Researcher: The site on Clostridium ferrous iron transport protein A mixes greasy and charged helical side chains beside a strand with exposed backbone. How does an antibody cover the nonpolar part while satisfying the polar groups around it?

The target sequence is MQSLAKVQAGESCEIKWMFGNADVMNFLERYGIKEGSRIRVLGRVLDGLIIGNGKVRLALGDEVAERIQV

The starting antibody Fv is VH: EVQLQQSGGELAKPGASVKMSCKSSGYDLTKDGIHWAKQAAGAGLEWIGYIRASLRLIAYNAAFKGKATLAADKSSSTAYMAAAALTSEDSAVYYCARQNKNGESYWGQGTTLTVSS VL: DVLMTQAPLTLPVSLGDQASISCRSSQALVDSNGEILLEWYLQKPGQSPALLIYKASNRLSGVPDRFSGSGSGTDFTLKISRVEAEDLGVYYCFQENDGPFTFGGGTKLEIK

In silico complex, binder last:
């Protein structure tokens, strides 16, 4: 199990668990980003990463991504 | 009183890019989420994406992959949407709207984009 | 994507009639917190959409009580008990439960 912030671009993974600000966690759930979800890391930016699930794409800051374990 | 003021209408050629703005008064819109939506003439509404800059969170409808880019500037309380590689199918009215909360709803007046054929 | 299907597409009425607009989703609209993020908007010609109902049944402050929303699961209804001229326009349902967020195709309320 590792932080999502450490996953390389091009890789897919399953979310094992996540924690953080409840408002952020609830919002991520609406985009299918929750425990058991499969996601792909599409790219990296200076202080974050871009993920997708085929229907939506999200840009996440590192502090959010660090709190998602895969 | 919260007001969302969108930038003026745009006329563009195919292949060009445009950037439109959504500025709030009396409210720091970067603290809440801002939705963007498209409405082609005589058509319904289509969700483009969402930005919550204070949380470094941007979400896009995958249907707008490579088309739309969302940004925000905290110091000016302004959200932006850029649209690239324009075609006539991008001609539409584009709305910004604050994420609804506590029974409150705020929409911009819309920005009309016309892409010549 | 969650498909939002509205019926009817056009609803001709006389002033004072009751109107009923249906919105059906291709999947149930409820999150893990029990919230149904289903909204109803009215768009008058040349105007931005204006929120009427949020969370399926809550009227926005200032919306007349002749508007009521109901439903759960996949079936949602907006009712107008006595249509007034200011109610004419296109009604949209919108779901914010499952991204990408989606609108219904619209129902045009017009004078017959």
């Amino acid at each position: 199990m590792q932080s999502l912030a450490k996953v390389q671009a091009g890789e897919s993974c399953e979310i094992k668990w996540m924690f953080g600000n409840a408002d952020v966690m609830n919002f991520l759930e609406r985009y299918g980003i929750k425990e058991g979800s499969r996601i792909r890391v599409l790219g990296r930016v200076l202080d974050g990463l871009i993920i997708g699930n085929g229907k939506v794409r999200l840009a996440l800051g590192d502090e959010v991504a660090e709190r998602i374990q895969v | 009183e919260v007001q969302l003021q969108q930038s003026g209408g745009e006329l563009a050629k195919p292949g060009a890019s445009v950037k439109m703005s959504c500025k709030s008064s009396g409210y720091d819109l970067t603290k809440d989420g801002i939705h963007w939506a498209k409405q082609a003439a005589g058509a319904g509404l289509e969700w483009i994406g969402y930005i919550r800059a204070s949380l470094r969170l941007i979400a896009y409808n995958a249907a707008f992959k490579g088309k739309a880019t969302l940004a925000a500037d905290k110091s000016s309380s302004t959200a932006y949407m850029a649209a690239a590689a324009l075609t006539s199918e991008d001609s539409a009215v584009y709305y910004c709207a604050r994420q609804n909360k506590n029974g409150e709803s705020y929409w911009g007046q819309g920005t009309t984009l016309t892409v010549s054929s | 994507d969650v498909l939002m299907t509205q019926a009817p597409l056009t609803l001709p009425v006389s002033l004072g009639d009751q109107a009923s607009i249906s919105c059906r989703s291709s999947q149930a609209l409820v999150d893990s917190n029990g919230e149904i993020l289903l909204e109803w908007y009215l768009q008058k010609p040349g105007q931005s959409p204006a929120l009427l109902i949020y969370k399926a049944s809550n009227r926005l402050s200032g919306v007349p009580d002749r508007f009521s929303g109901s439903g759960s699961g996949t079936d949602f209804t907006l009712k107008i008990s006595r249509v007034e001229a200011e109610d004419l326009g296109v009604y949209y349902c919108f779901q914010e439960n499952d991204g990408p967020f989606t609108f219904g195709g619209g129902t045009k309320l017009e004078i017959k």

Modeller: The structures and changes in binding here all come from calculation, not measurement. Numbering is sequential along each chain; H: and L: mark the antibody's heavy and light chains, and target residues have no prefix. Initially, CDR-H2 lies against Val24 and Phe27 and pairs with the strand at Ala59 and Gly61, while CDR-L3 meets Arg30, Tyr31 and Lys55.

Researcher: What does H:Leu55Tyr + H:Arg56Lys do in CDR-H2?

Modeller: Predicted affinity is higher, and this mutant becomes the template. The leucine packs only against Val24, whereas tyrosine also reaches Val64 and hydrogen-bonds to Asn21 and, through its backbone, Gly61. Lysine preserves arginine's salt bridge to Asp47. The ring's wider reach probably helps, though the replacements are not separated.

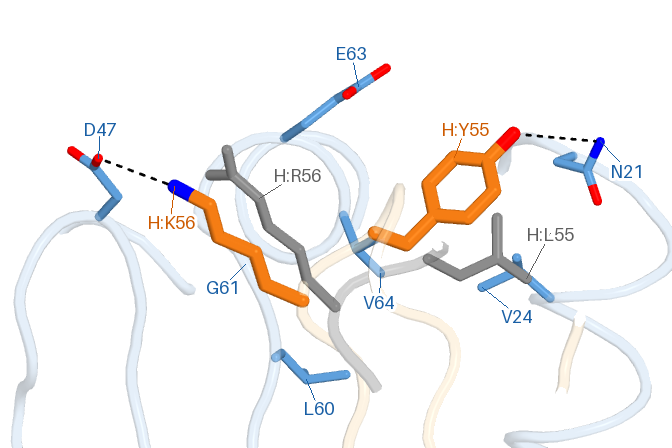
H:Leu55Tyr + H:Arg56Lys near Asn21, Val24, Asp47 and Val64, with old side chains gray, new ones orange and target residues blue. Dashes in these pictures mark polar contacts in a single prediction; the discussion ignores those that don't recur across predictions.

Researcher: And H:Tyr50Arg + L:Phe101Arg, in CDR-H2 and CDR-L3?

Modeller: Predicted binding is much weaker. Both original rings rest on Phe27. H:Arg50 keeps that contact, but L:Arg101 loses it, while staying on Tyr31 and hydrogen-bonding to the Arg30 backbone. Added positive charge on an aromatic patch beside Arg30 is plausibly costly.

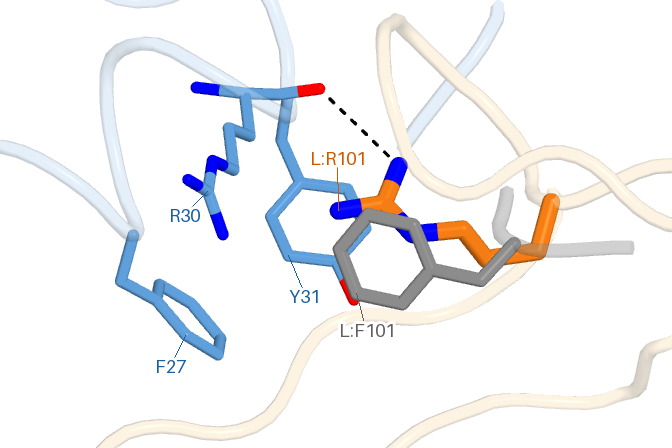
L:Phe101Arg beside Phe27, Arg30 and Tyr31.

Researcher: What about H:Tyr55Val + H:Lys56Arg?

Modeller: The calculation disfavors it. Valine reaches only Val24, giving up tyrosine's contacts with Asn21, Gly61 and Val64. Arginine still pairs with Asp47, but the backbone bond from that position to Gly61 disappears. Reduced coverage may explain the result.

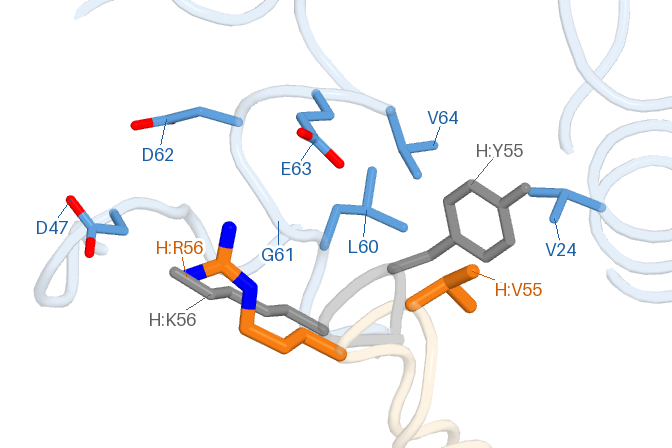
H:Tyr55Val + H:Lys56Arg near Val24, Asp47, Gly61 and Val64.

Researcher: How does H:Ser54Gly + L:Asn97Val fare?

Modeller: Predicted affinity is lower. Neither serine nor glycine makes a lasting target contact, and both asparagine and valine merely graze Arg30. The contacts do not explain this one.

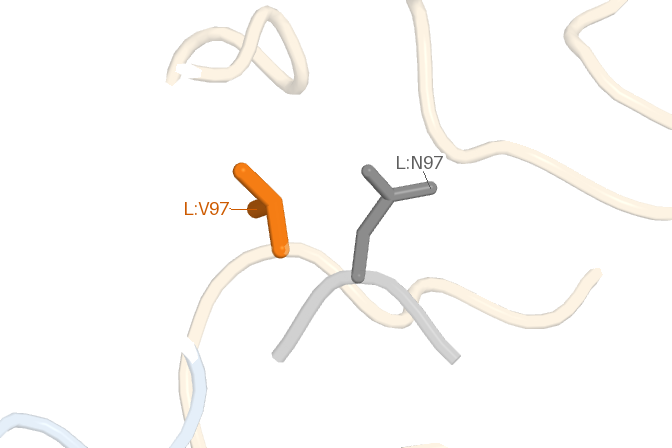
L:Asn97Val, with no target residue close enough to draw.

Researcher: Suppose we take H:Leu57Tyr + L:Gly99Asn.

Modeller: It is strongly disfavored by the calculation, which finds no reliable binding arrangement. In the template, the leucine sits on Phe27 and the glycine backbone bonds to that of Arg30. Larger side chains might crowd either spot.

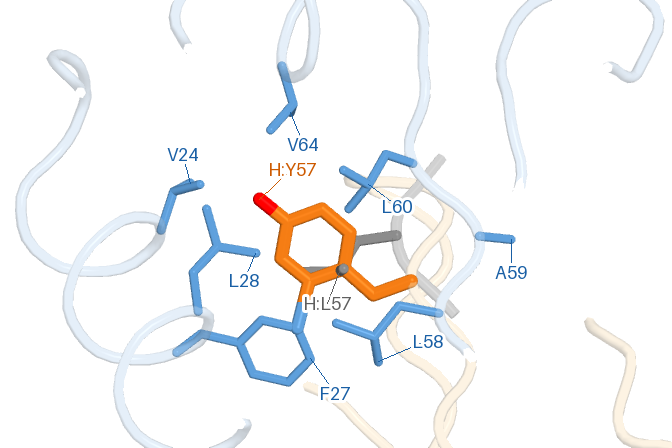
H:Leu57Tyr amid Val24, Phe27, Leu60 and Val64.

Researcher: What happens with H:Lys56Arg + L:Gly99Pro?

Modeller: Predicted binding is weaker. Arginine retains the Asp47 salt bridge but not lysine's contacts with Gly61. Proline packs against Tyr31 and Val56, yet glycine's backbone bond to Arg30 is gone. Proline has no amide hydrogen and restricts the loop, so either property could contribute.

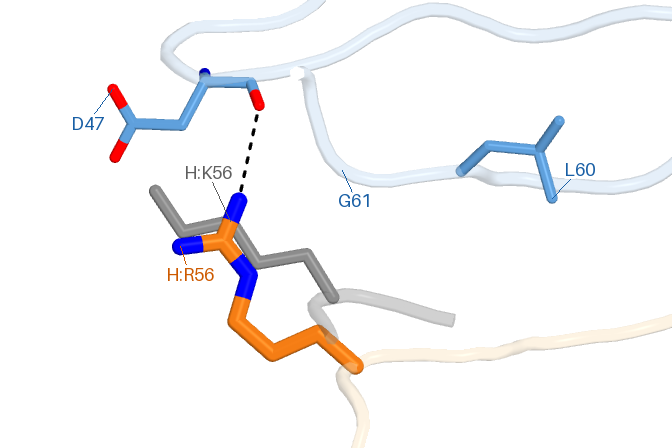
H:Lys56Arg near Asp47, Leu60 and Gly61.

Researcher: And H:Ser54Arg + H:Ala59Leu?

Modeller: Predicted affinity is far lower. Arginine, like serine, finds no stable partner. Leucine adds Leu58 to alanine's contacts with Phe27 and Tyr31, but H:Leu57 comes off Phe27. The extra bulk may wedge apart a close fit.

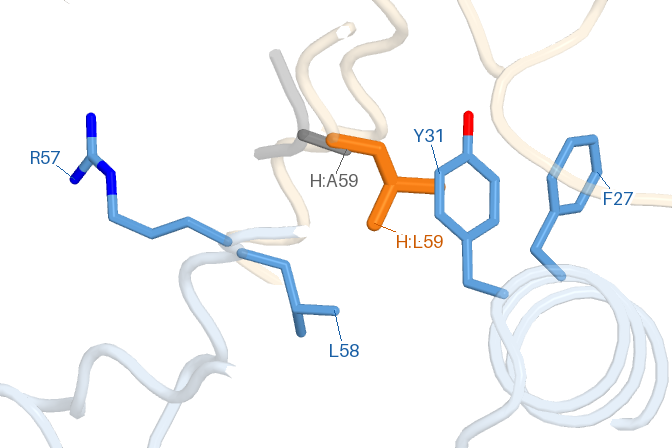
H:Ala59Leu beside Phe27, Tyr31 and Leu58.

Researcher: What of L:Gly99Thr + L:Phe101Val, both in CDR-L3?

Modeller: The calculation disfavors this pair heavily. Threonine trades the Arg30 backbone bond for packing on Tyr31 and Val56. Valine only brushes Tyr31, where phenylalanine covers both it and Phe27. The loop seems to lose polar anchoring and aromatic packing together.

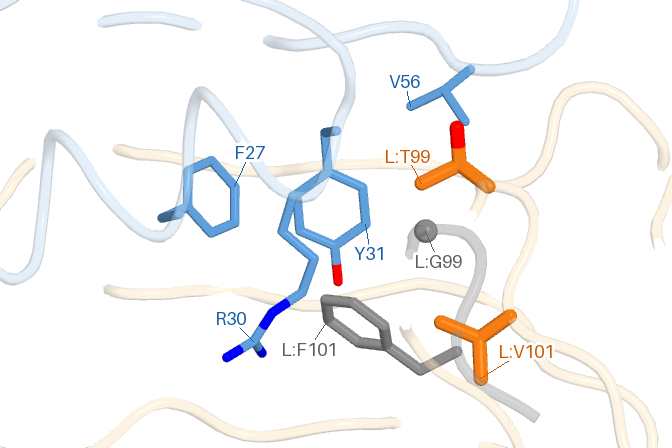
L:Gly99Thr + L:Phe101Val near Phe27, Arg30, Tyr31 and Val56.

Researcher: How about H:Leu57Lys + L:Ser32Glu?

Modeller: Predicted binding is far weaker, and the modelled complex is too uncertain to assign contacts. Lysine would bring charge against Phe27, while glutamate in CDR-L1 would face Glu29, serine's hydrogen-bond partner. Either mismatch could be responsible.

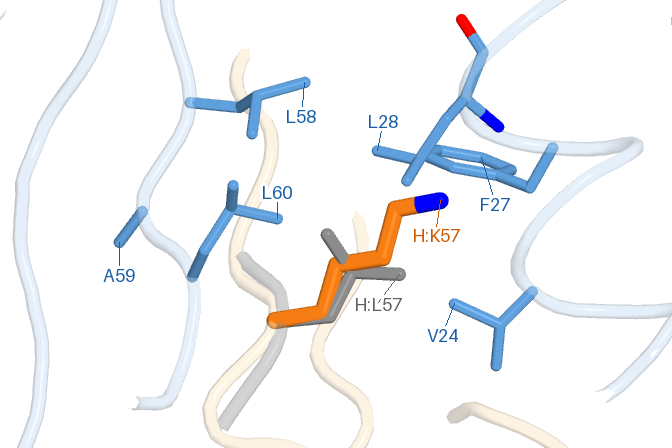
H:Leu57Lys laid onto the template's pose, near Val24, Phe27 and Leu60.

Researcher: And H:Tyr55Arg + H:Leu57Ala?

Modeller: Predicted affinity is much lower, with no dependable placement on the target. The tyrosine and leucine together cover Val24, Phe27 and Val64, and a charged chain plus a methyl group presumably cover that patch poorly.

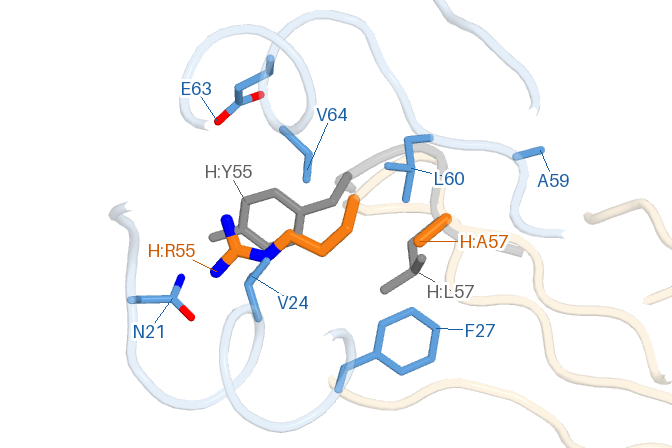
H:Tyr55Arg + H:Leu57Ala near Asn21, Val24, Phe27 and Val64.

Researcher: What if H:Tyr55Arg comes with L:Leu37Glu, in CDR-L1?

Modeller: That mutant is strongly disfavored by the calculation. Arginine forms a salt bridge with Asp23, and glutamate forms one with Arg30, where leucine only packs. However, tyrosine's contacts with Asn21, Gly61 and Val64 vanish, as does the L:Asp98 bridge to Lys55. The new ion pairs apparently cannot repay those losses and the cost of shedding water.

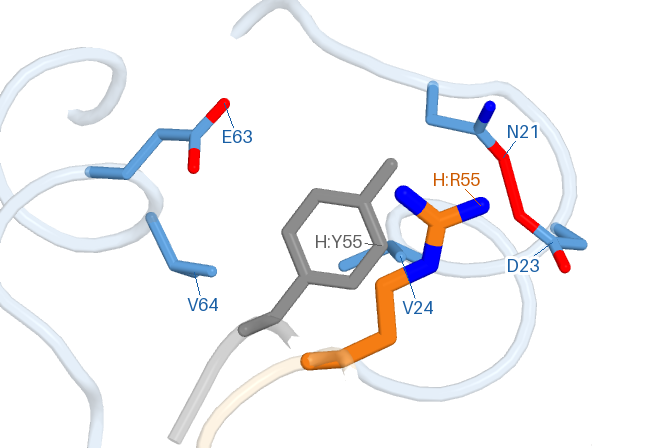
H:Tyr55Arg near Asn21, Asp23, Val24 and Val64.

Researcher: What does L:Glu96Leu + L:Phe101His give in CDR-L3?

Modeller: Predicted binding is stronger, so this becomes the template. The glutamate hardly engages Arg30, whereas leucine's backbone hydrogen-bonds to it. Histidine gives up phenylalanine's Phe27 contact but packs on Arg30 and Tyr31 and hydrogen-bonds to the latter. A polar ring may suit this spot, or dropping an underused charge may help. Meanwhile, H:Tyr55 leaves Gly61 and Val64 and bonds to Asp23.

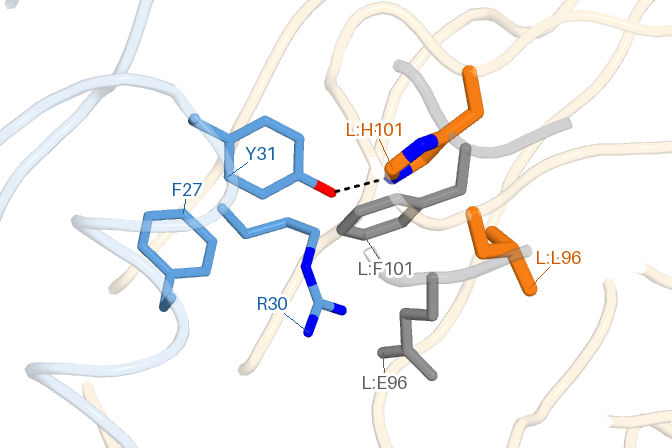
L:Glu96Leu + L:Phe101His beside Phe27, Arg30 and Tyr31.

Researcher: And H:Tyr50Glu + H:Leu57Val?

Modeller: The calculation favors it, and it takes over as the template. Glutamate keeps tyrosine's Phe27 contact and adds a hydrogen bond to Tyr31. Valine lets go of Val24 but stays on Phe27 and Val64. H:Arg52 moves from Asp23 onto Phe27, and L:Gly99 regains its Arg30 backbone bond. The gain may reflect this combined resettling.

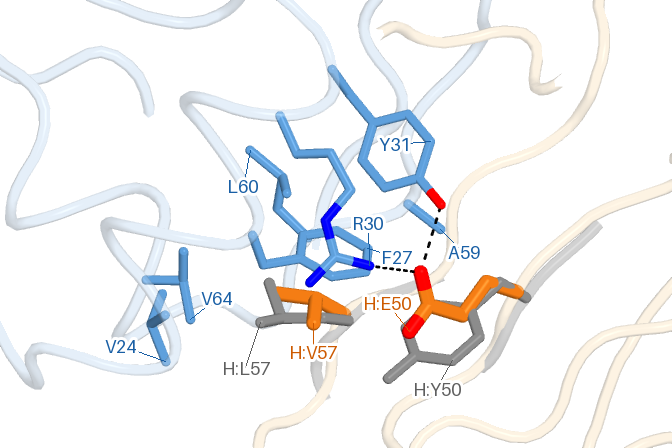
H:Tyr50Glu + H:Leu57Val near Val24, Phe27, Tyr31 and Val64.

Researcher: What follows from H:Tyr55Glu + H:Val57Asn?

Modeller: Predicted affinity is sharply lower. Glutamate puts negative charge beside Asp23, where tyrosine makes a hydrogen bond. Asparagine stays on Phe27 and bonds to the Gly61 backbone but leaves Val64, and H:Lys56 loses its current salt bridge to Glu63. Repulsion and a polar group on greasy surface are both plausible penalties.

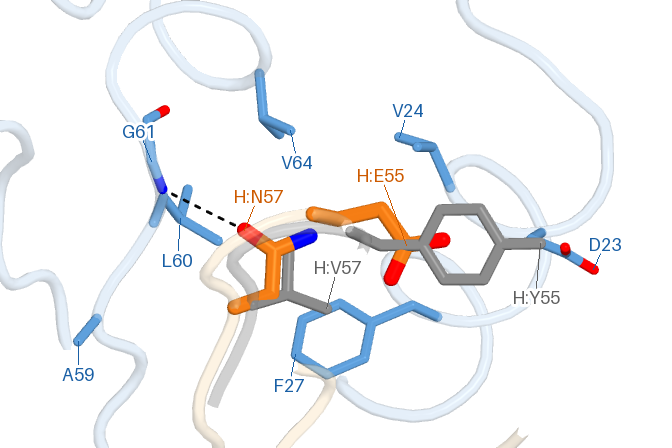
H:Tyr55Glu + H:Val57Asn near Asp23, Phe27, Gly61 and Val64.

Researcher: How does H:Arg52Tyr + L:Ser32Lys compare?

Modeller: Predicted binding is essentially unchanged, so the template stays. Tyrosine keeps the Phe27 contact and removes a positive charge near Arg30. Lysine turns serine's hydrogen bond with Glu29 into a salt bridge. Losing the H:Lys56 bridge to Glu63 may offset these apparent benefits.

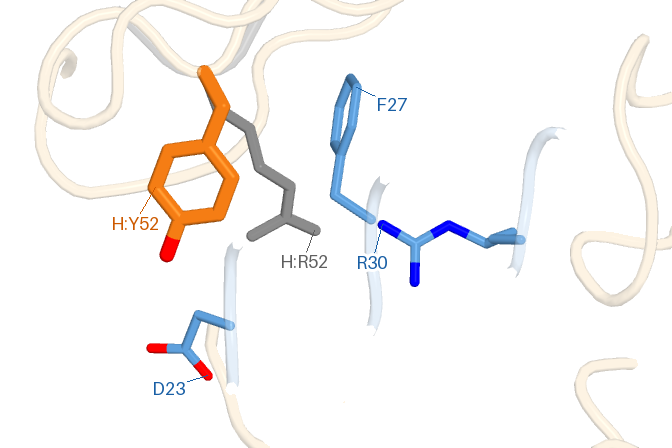
H:Arg52Tyr near Asp23, Phe27 and Arg30.

Researcher: And H:Val57Leu + L:His101Phe?

Modeller: Predicted affinity is about level, and the template is retained. Leucine adds Val24 to valine's contacts, while phenylalanine keeps histidine's packing without its hydrogen bond to Tyr31. Either both positions tolerate both residues, or the effects cancel.

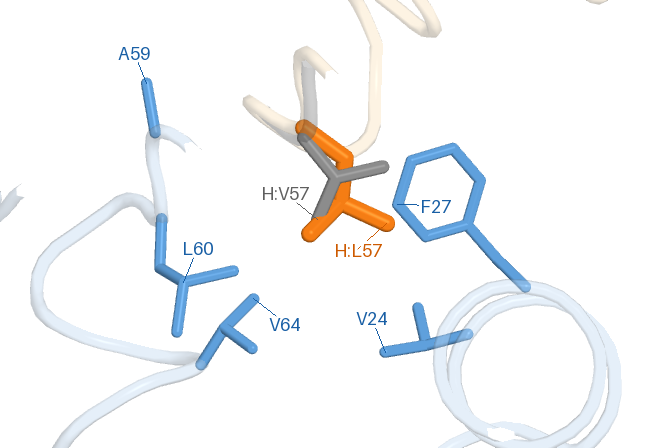
H:Val57Leu near Val24, Phe27 and Val64.

Researcher: Which design comes out best overall?

Modeller: The one carrying H:Tyr50Glu + H:Leu55Tyr + H:Arg56Lys + H:Leu57Val + L:Glu96Leu + L:Phe101His. Its predicted binding is far stronger than the starting antibody's, with a confidently modelled interface.

Its sequence is VH: EVQLQQSGGELAKPGASVKMSCKSSGYDLTKDGIHWAKQAAGAGLEWIGEIRASYKVIAYNAAFKGKATLAADKSSSTAYMAAAALTSEDSAVYYCARQNKNGESYWGQGTTLTVSS VL: DVLMTQAPLTLPVSLGDQASISCRSSQALVDSNGEILLEWYLQKPGQSPALLIYKASNRLSGVPDRFSGSGSGTDFTLKISRVEAEDLGVYYCFQLNDGPHTFGGGTKLEIK

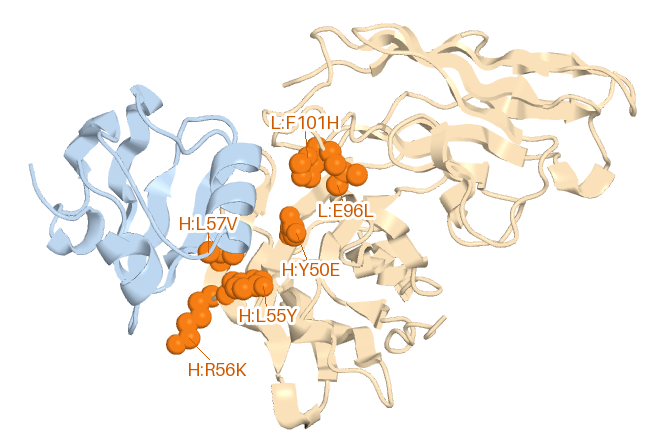
The final complex, with the target pale blue, the antibody pale orange and side chains that differ from the start as orange spheres.

Researcher: So what does this target want from a binder?

Modeller: Every replacement comes paired, so individual preferences are inferences. The predictions favor covering Val24, Phe27, Tyr31 and Val64 with tyrosine at H:55, valine or leucine at H:57, a small alanine at H:59 and histidine or phenylalanine at L:101. They favor glutamate at H:50, bonded to Tyr31, and accommodate leucine at L:96.

Backbone pairing runs from H:Lys56, H:Ile58, H:Tyr60 and H:Ala62 to the target's Gly61, Ala59, Arg57 and Lys55, and from L:Gly99 to Arg30. Around it, H:Lys56 pairs with Glu63 and L:Asp98 with Lys55.

The predictions argue against replacing L:Gly99, enlarging H:Ala59, putting polar side chains at H:57, placing arginines at H:50 and L:101 together, or trading the H:Tyr55 ring for a charge, even one that makes a salt bridge.